Designing a minibinder against urease accessory protein UreE

The target was UreE from Pseudomonadota, an accessory protein that helps deliver nickel to urease. The site combined a patch of strands with a neighbouring helix and loops, and presented several positively charged side chains beside hydrophobic ones.

Target sequence, which may be one domain of the protein: MLKLTERLGPIETARASDTLTLPFESRTRGRLKATSDGGRELGLFLDRGSVLRDGDGLRAESGEIVMVQAADEPVVTAWVGAGLPLARLAYHLGNRHVQLALGENERGGFVRFPPDHVLEELAERLGARLERHVAPFDPEPGAYGAAGHHHGHDHVH

Starting minibinder, 82 residues: SNRGYTREQSLAASRALLEETRRLLAENAGNPELAREIADNIRFEEMELRRLEADPGSTAAEADALLDQVEFGFKEFQKQAQ

Modelled complex:
Amino acid sequence: MLKLTERLGPIETARASDTLTLPFESRTRGRLKATSDGGRELGLFLDRGSVLRDGDGLRAESGEIVMVQAADEPVVTAWVGAGLPLARLAYHLGNRHVQLALGENERGGFVRFPPDHVLEELAERLGARLERHVAPFDPEPGAYGAAGHHHGHDHVH
Amino acid sequence: SNRGYTREQSLAASRALLEETRRLLAENAGNPELAREIADNIRFEEMELRRLEADPGSTAAEADALLDQVEFGFKEFQKQAQ
Repeated sequence: MLKLTERLGPIETARASDTLTLPFESRTRGRLKATSDGGRELGLFLDRGSVLRDGDGLRAESGEIVMVQAADEPVVTAWVGAGLPLARLAYHLGNRHVQLALGENERGGFVRFPPDHVLEELAERLGARLERHVAPFDPEPGAYGAAGHHHGHDHVH
Repeated sequence: SNRGYTREQSLAASRALLEETRRLLAENAGNPELAREIADNIRFEEMELRRLEADPGSTAAEADALLDQVEFGFKEFQKQAQ
């Protein structure tokens, strides 16, 4: 078993000798048994930290480097116009404390989320066109990522 | 790993081993860092167990994969508790 103990953050693909393709929920865990895309048995032994993102590197005790990739998984992609339409869609969906991925391309702006009847209906009412498919889900990090979550001062409340 | 278990056997084994992991958590309450790691692991694995139990379309392979995860977590925390 290859023991992965260190988060490297984003890496160049050439640094990795293997890849690990995982759905979003698995990328939130610090203790995980997995099989690499090259067929190797892996163990994740990570301290508490931020979610593993597509393209993040993990260093093993051996010094080997494995790149994390976001797996295809069931999602809904809600398409709208870029700019203000995307901003409004993301604002209203985000008020429901759910994990959302955001993006833009030549087709327009989009918000992506796991299938959820309530979010789907709200997105349609806001003018989005829904696509139900399999795709990577790599949602926006919270304002206070686990690794950067630090207030060194007094605070009210 | 495939154990030759049915879906129901793997889910029952996972639940039993999560009970053992909860006992390990209680035994290690005096080590806050380890206890937090065990508690986080139990939370994620319990969520997955409940999801599979509630989904009649879930497969024996999915249930076996969960059992692999629960075994991995228990064994690694048991070692750390020494």

All structures and binding outcomes described here were computed, not measured.

The starting binder met the site with two helices. On helix 2, its Glu37, Asp40 and Glu45 formed salt bridges with target Arg31, Arg48 and Arg29, respectively. Helix 3 lay against target Arg31, Leu32, Lys33 and Phe45. Each mutant carried one or two swaps in the binder and was compared with the baseline, meaning the best design up to that point.

1. Glu48 to Arg, together with Phe72 to Met, came out far behind in the prediction. Binder Glu48 had sat near the like charge of target Glu25, while Phe72 had rested against target Met1, Leu32, Lys33, Gly43 and Phe45. The mutant could not be placed reliably on the target, so its contacts were unknown, and this pair alone could not show which swap was responsible.

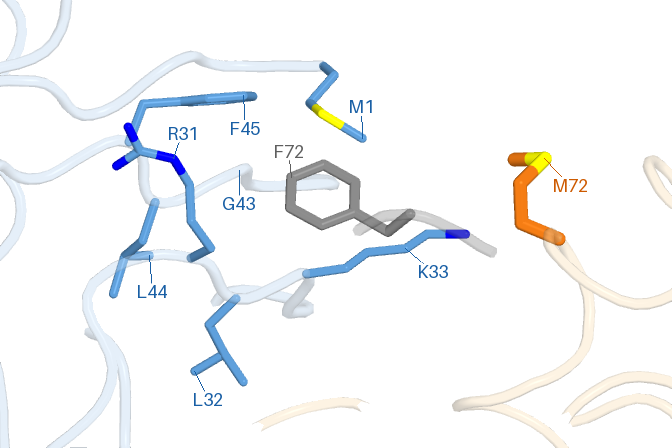
Phe72 to Met, laid onto the baseline pose, with the old side chain in gray, the new one in orange and target residues, including Met1, Lys33 and Phe45, in blue. Here and below, any dashes link polar atoms that lie close in one sampled model; the text counts only contacts that most of the models share.

2. Phe44 to Tyr also came out far behind in the prediction. On helix 2, the phenylalanine had leaned against target Arg29, whereas tyrosine left no dependable model of the complex. The two differ by one hydroxyl group, which suggested that the position had little room for extra length or polarity at the ring's tip.

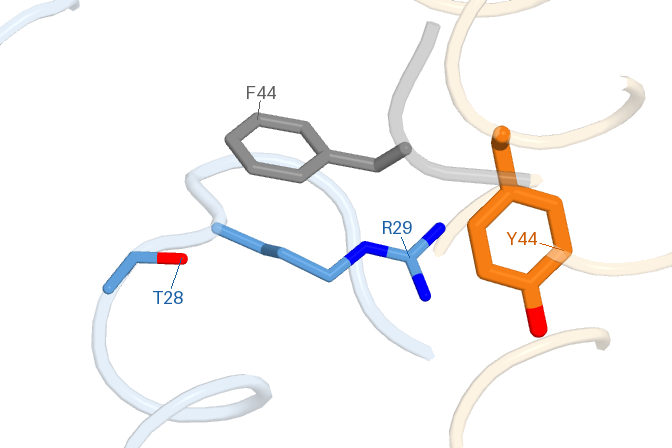
Phe44 to Tyr, superimposed on the baseline pose beside target Thr28 and Arg29.

3. With Met47 to Lys, the mutant came out ahead in the prediction. This helix 2 methionine had only grazed target Glu25, but lysine formed a salt bridge with it. A flexible chain ending in a positive charge probably made better use of the acidic neighbour. Lys47 was carried into the new baseline.

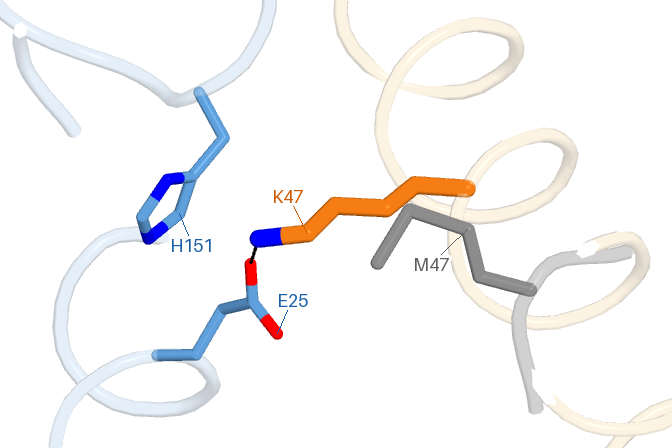
Met47 to Lys, with target Glu25 and His151.

4. Asn41 to Tyr and Glu45 to Tyr, made together, came out behind in the prediction. The original residues had held target Arg29 through a hydrogen bond and a salt bridge. Both tyrosines merely brushed it, with Tyr45 also skimming target Arg31 and Leu32, and binder Lys47 lost its bridge to target Glu25. Trading polar bonds for loosely placed rings was the likely cost, though it could not be assigned to either swap.

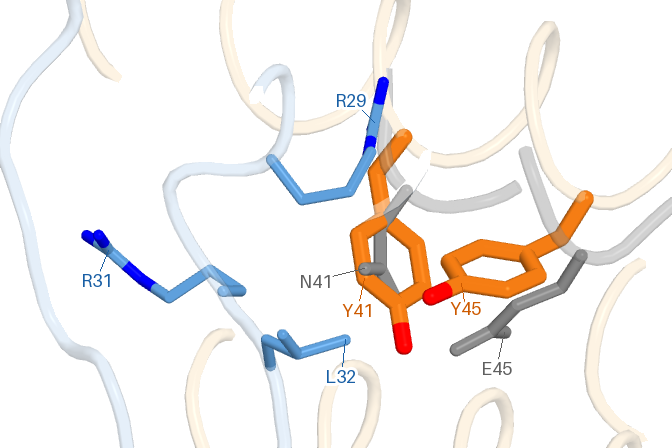
Asn41 to Tyr and Glu45 to Tyr near target Arg29, Arg31 and Leu32.

5. Glu45 to Asp came out ahead in the prediction. Both acids formed a salt bridge with target Arg29, so the contacts alone did not explain the gain. Aspartate is one methylene shorter and may have held the charge in place with less flexibility. Asp45 joined Lys47 in the baseline.

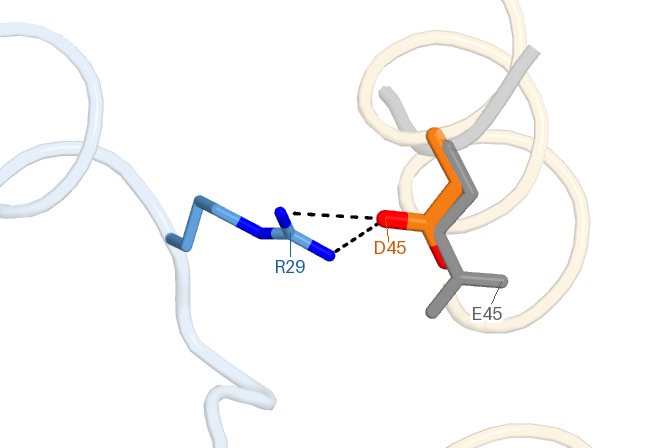
Glu45 to Asp beside target Arg29.

6. Gly73 to Phe came out about level with the baseline in the prediction. Glycine had offered no lasting contact from helix 3, whereas the ring lay against target Arg31, Leu32, Lys33 and Phe45. The binder shifted, however: its Gln69 stopped packing against target Lys33, and its Phe72 left target Leu32 and Gly43. Gains and losses may have cancelled, and the swap was not kept.

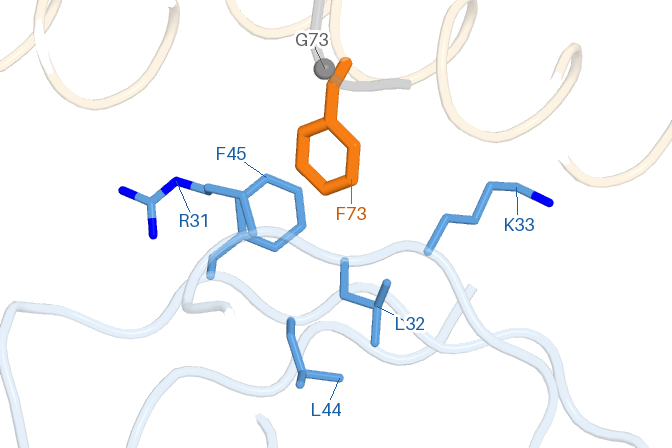
Gly73 to Phe, with target Arg31, Leu32, Lys33 and Phe45.

7. For Glu37 to Phe, the prediction was essentially unchanged. The salt bridge to target Arg31 gave way to packing against target Gly30, Arg31, Asp47 and Arg48. A broad ring apparently compensated for the lost charge pair without improving on it, and the baseline stood.

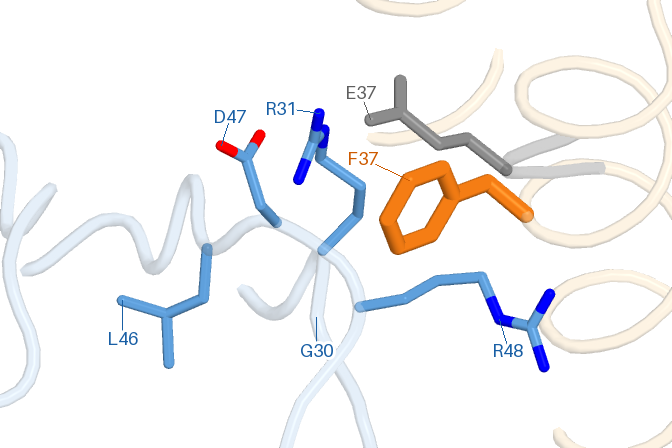
Glu37 to Phe among target Gly30, Arg31, Asp47 and Arg48.

8. Glu37 to Gln likewise came out about even in the prediction. Glutamine has much the same shape as glutamate but no charge, and it replaced the salt bridge to target Arg31 with a hydrogen bond. A negative charge therefore seemed dispensable here. The swap was not adopted.

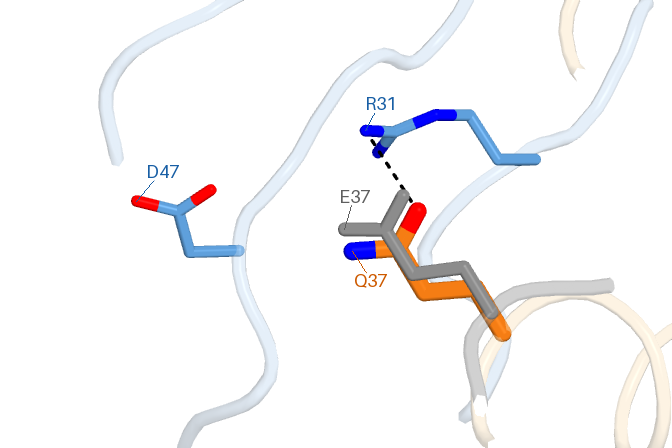
Glu37 to Gln near target Arg31 and Asp47.

9. Glu37 to Met came out behind in the prediction. Where glutamate had formed a salt bridge, methionine made only glancing contact with target Arg31. It supplied neither glutamine's hydrogen bond nor phenylalanine's broad packing, so it may have occupied space while giving little in return.

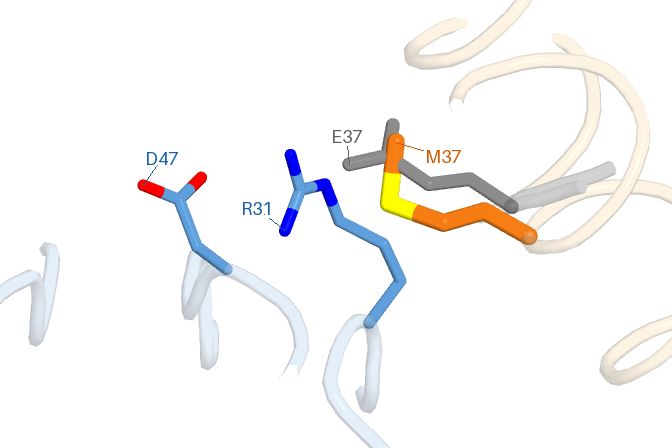
Glu37 to Met, with target Arg31 and Asp47.

10. The Phe77 to Ile mutant came out far behind in the prediction. On helix 3, the ring had rested on target Arg31, but isoleucine kept no consistent contact with the target. Aromatic faces pack well against arginine, and a shorter, branched side chain probably lacked the reach and shape to do the same.

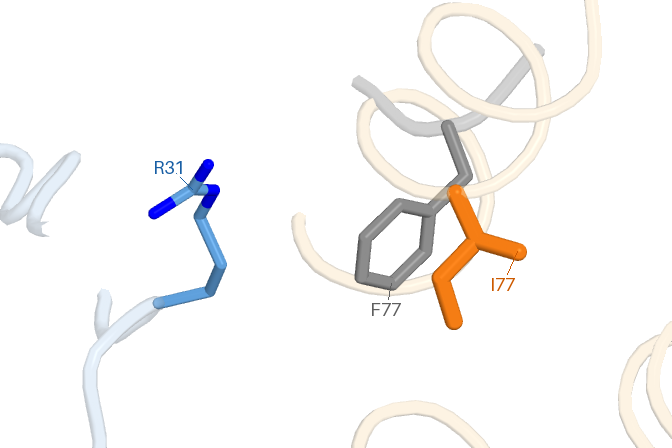
Phe77 to Ile beside target Arg31.

11. Phe72 to Arg left the design far behind in the prediction. In the baseline, this ring touched target Met1, Arg31, Leu32, Lys33, Gly43 and Phe45; with arginine, no trustworthy binding arrangement emerged. The swap removed a hydrophobic ring and put a positive charge near two basic target residues, and either effect could have contributed.

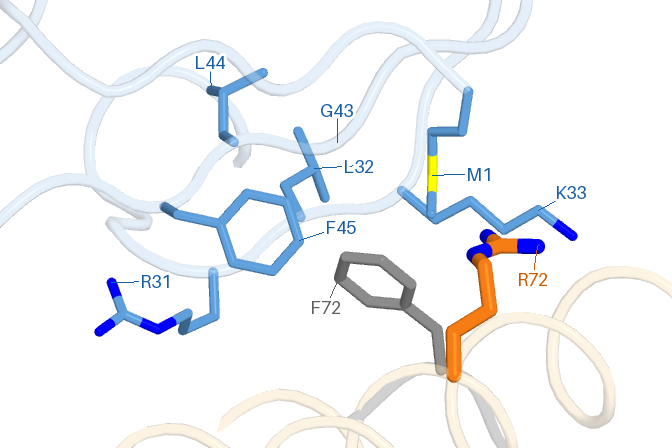
Phe72 to Arg, laid onto the baseline pose among target Met1, Arg31, Leu32, Lys33 and Phe45.

12. Asp40 to Glu came out roughly level in the prediction and was not retained. Aspartate had formed a salt bridge from helix 2 to target Arg48, while the longer glutamate found no steady partner. That bridge seemed to contribute little, as is common when water competes for a charge pair.

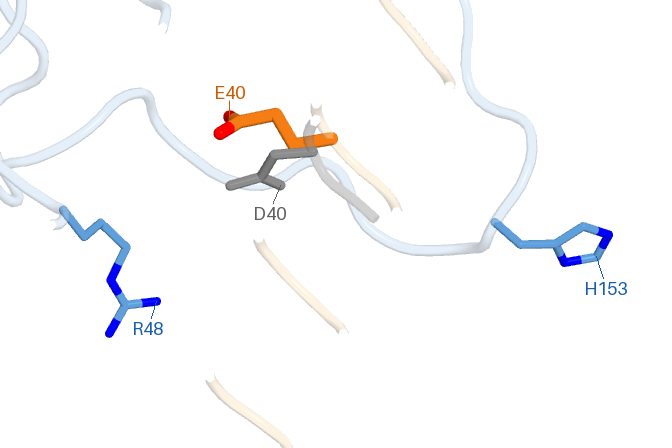
Asp40 to Glu, with target Arg48 and His153.

13. With Phe77 to Gln, the design came out far behind in the prediction. Packing against target Arg31 disappeared, and glutamine established nothing lasting in its place. A polar and an aliphatic replacement had now fared alike, which pointed to the aromatic ring as the useful feature.

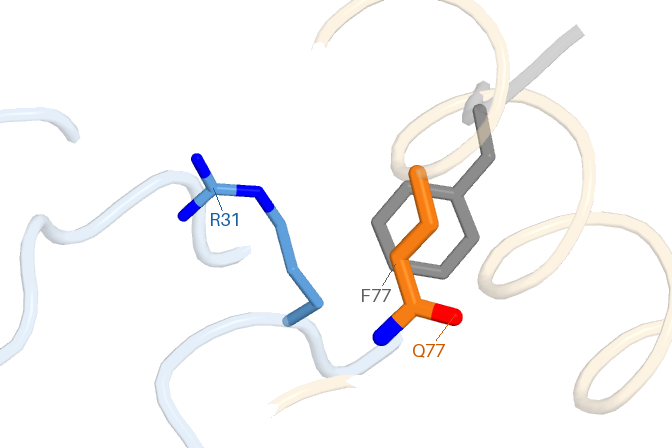
Phe77 to Gln near target Arg31.

14. Asn41 to Asp, combined with Gln80 to Glu, came out on a par with the baseline in the prediction. At binder position 41, a hydrogen bond to target Arg29 became a salt bridge, as did the faint contact between position 80 and target Arg31. Binder Gln69 gained packing against target Arg29 and a hydrogen bond to the backbone of target Arg31, but lost its packing against target Lys33. The added charge pairs brought no net benefit, perhaps because charged groups are costly to pull out of water. Neither swap was kept.

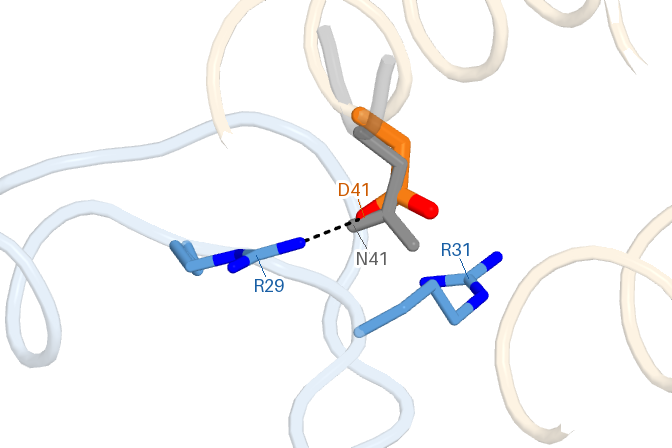
Asn41 to Asp, with target Arg29 and Arg31.

15. Phe44 to Met came out behind in the prediction. The baseline's ring spanned target Glu25 and Arg29, while methionine retained only the Arg29 contact. A flexible hydrophobic chain appeared to be just a partial substitute for the wider ring.

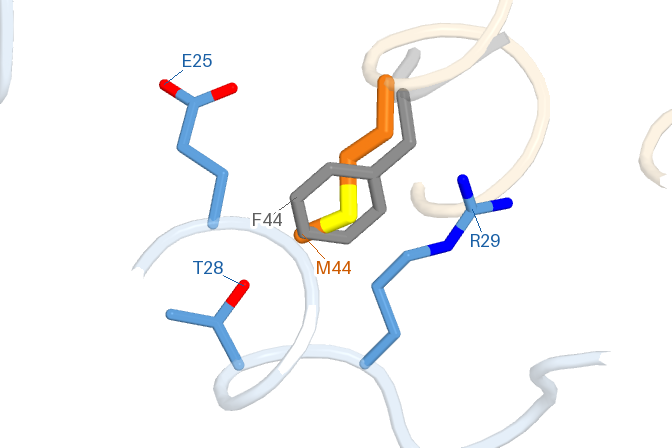
Phe44 to Met beside target Glu25, Thr28 and Arg29.

16. The Gln69 to Trp swap came out far behind in the prediction. From helix 3, glutamine had fitted against target Leu32 and Lys33 and hydrogen-bonded to the latter's backbone. The mutant's position on the target was uncertain. The bulky indole probably could not fit so close to the strand or reproduce the amide's bond.

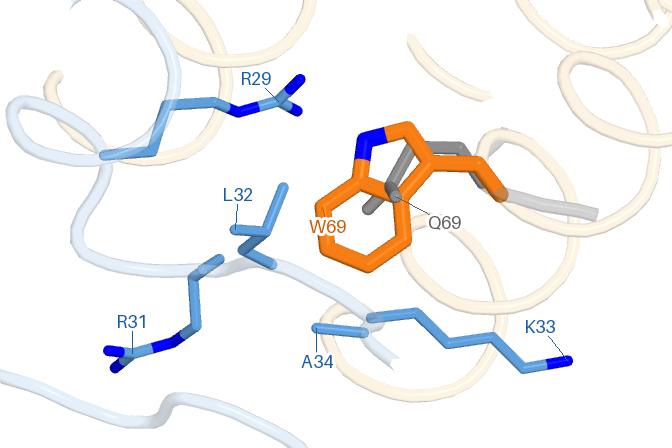
Gln69 to Trp, superimposed on the baseline pose near target Arg31, Leu32 and Lys33.

17. Phe72 to Met, this time alone, came out far behind in the prediction. Methionine still reached target Arg31, Leu32, Lys33 and Phe45, but no longer Met1 or Gly43. Binder Gln69 also lost its packing against target Lys33. New contacts, including a salt bridge from binder Asp68 to that lysine, did not compensate. The ring's breadth seemed important, and its loss could have been enough to explain the first mutant.

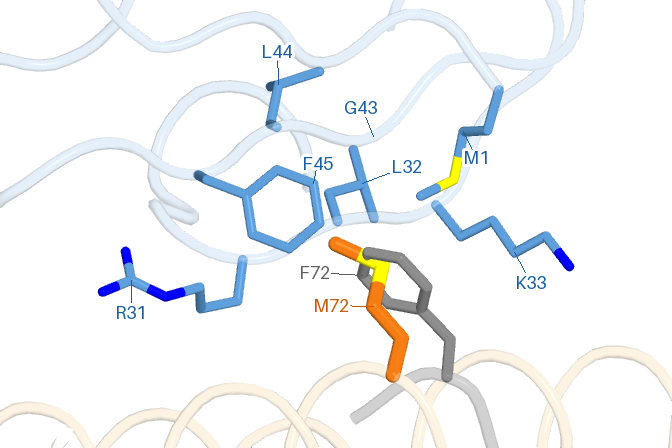
Phe72 to Met among target Met1, Arg31, Leu32, Lys33, Gly43 and Phe45.

18. Glu37 to Ala, together with Gly73 to Phe, came out ahead in the prediction, and both swaps entered the baseline. Alanine gave up the salt bridge and scarcely reached target Arg31. Phe73 packed against target Arg31, Leu32, Lys33 and Phe45, where glycine had made no steady contact. The binder shifted, and its Gln69 and Phe72 lost the same contacts as in mutant 6. Since Phe73 alone had been level, Ala37 made the difference in its presence, possibly by easing crowding around target Arg31. Alanine was not tested alone, so whether it needed the new ring remained open.

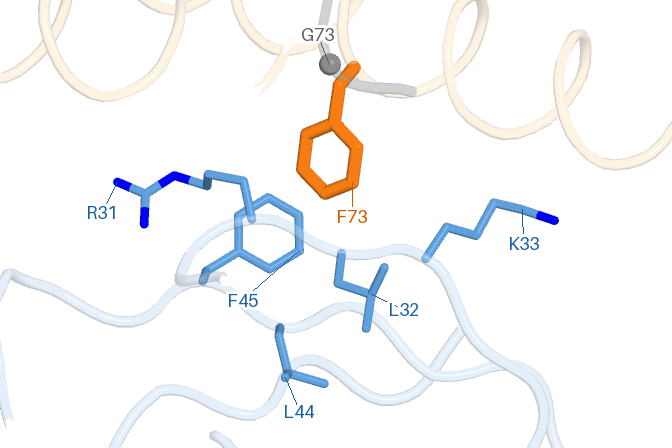
Gly73 to Phe beside target Arg31, Leu32, Lys33 and Phe45.

19. Phe44 to Val came out far behind in the prediction. Valine kept contact with target Arg29 but not Glu25. Along helix 2, binder Arg36 lost its packing against target Arg48, Asn41 its hydrogen bond to target Arg29, and Lys47 its salt bridge to target Glu25. Binder Asp40 gained a bridge to target Arg48, although binder Arg43 brought a like charge near it. The small, branched side chain seemed to unsettle the seating of the whole helix.

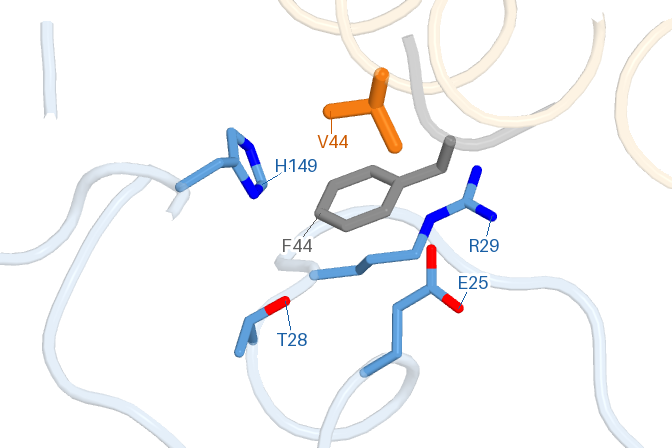
Phe44 to Val, with target Glu25, Thr28 and Arg29.

The best design overall was mutant 18, which came out far ahead of the start in the prediction and had a confidently modelled interface. It carried Glu37 to Ala, Glu45 to Asp, Met47 to Lys and Gly73 to Phe.

Final sequence: SNRGYTREQSLAASRALLEETRRLLAENAGNPELARAIADNIRFDEKELRRLEADPGSTAAEADALLDQVEFFFKEFQKQAQ

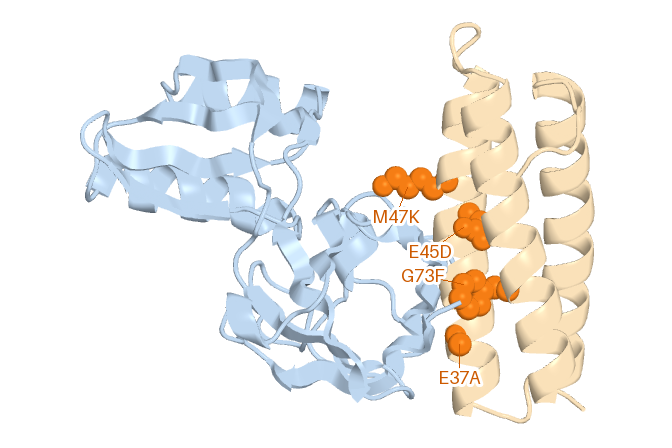
The whole final complex, with the target in pale blue, the binder in pale orange and the side chains that differ from the start as orange spheres.

Against this target, the predictions favored an interface built on phenylalanines: binder Phe44 against target Glu25 and Arg29, Phe72 against target Met1, Lys33 and Phe45, and Phe77 against target Arg31. A further phenylalanine at binder position 73 was favored when paired with a small alanine at 37. Around these rings, the preferred polar residues were a short acid at 45 for target Arg29, a lysine at 47 for target Glu25, and a glutamine at 69 for the backbone of target Lys33. A small polar residue at 41 also bonded to target Arg29.

Salt bridges from binder positions 37 and 40 appeared dispensable, and adding them at 41 and 80 together gave no advantage. The predictions disfavored methionine at 37, tryptophan at 69, paired tyrosines at 41 and 45, and every replacement tried for the rings at 44, 72 and 77, even one as similar as tyrosine at 44.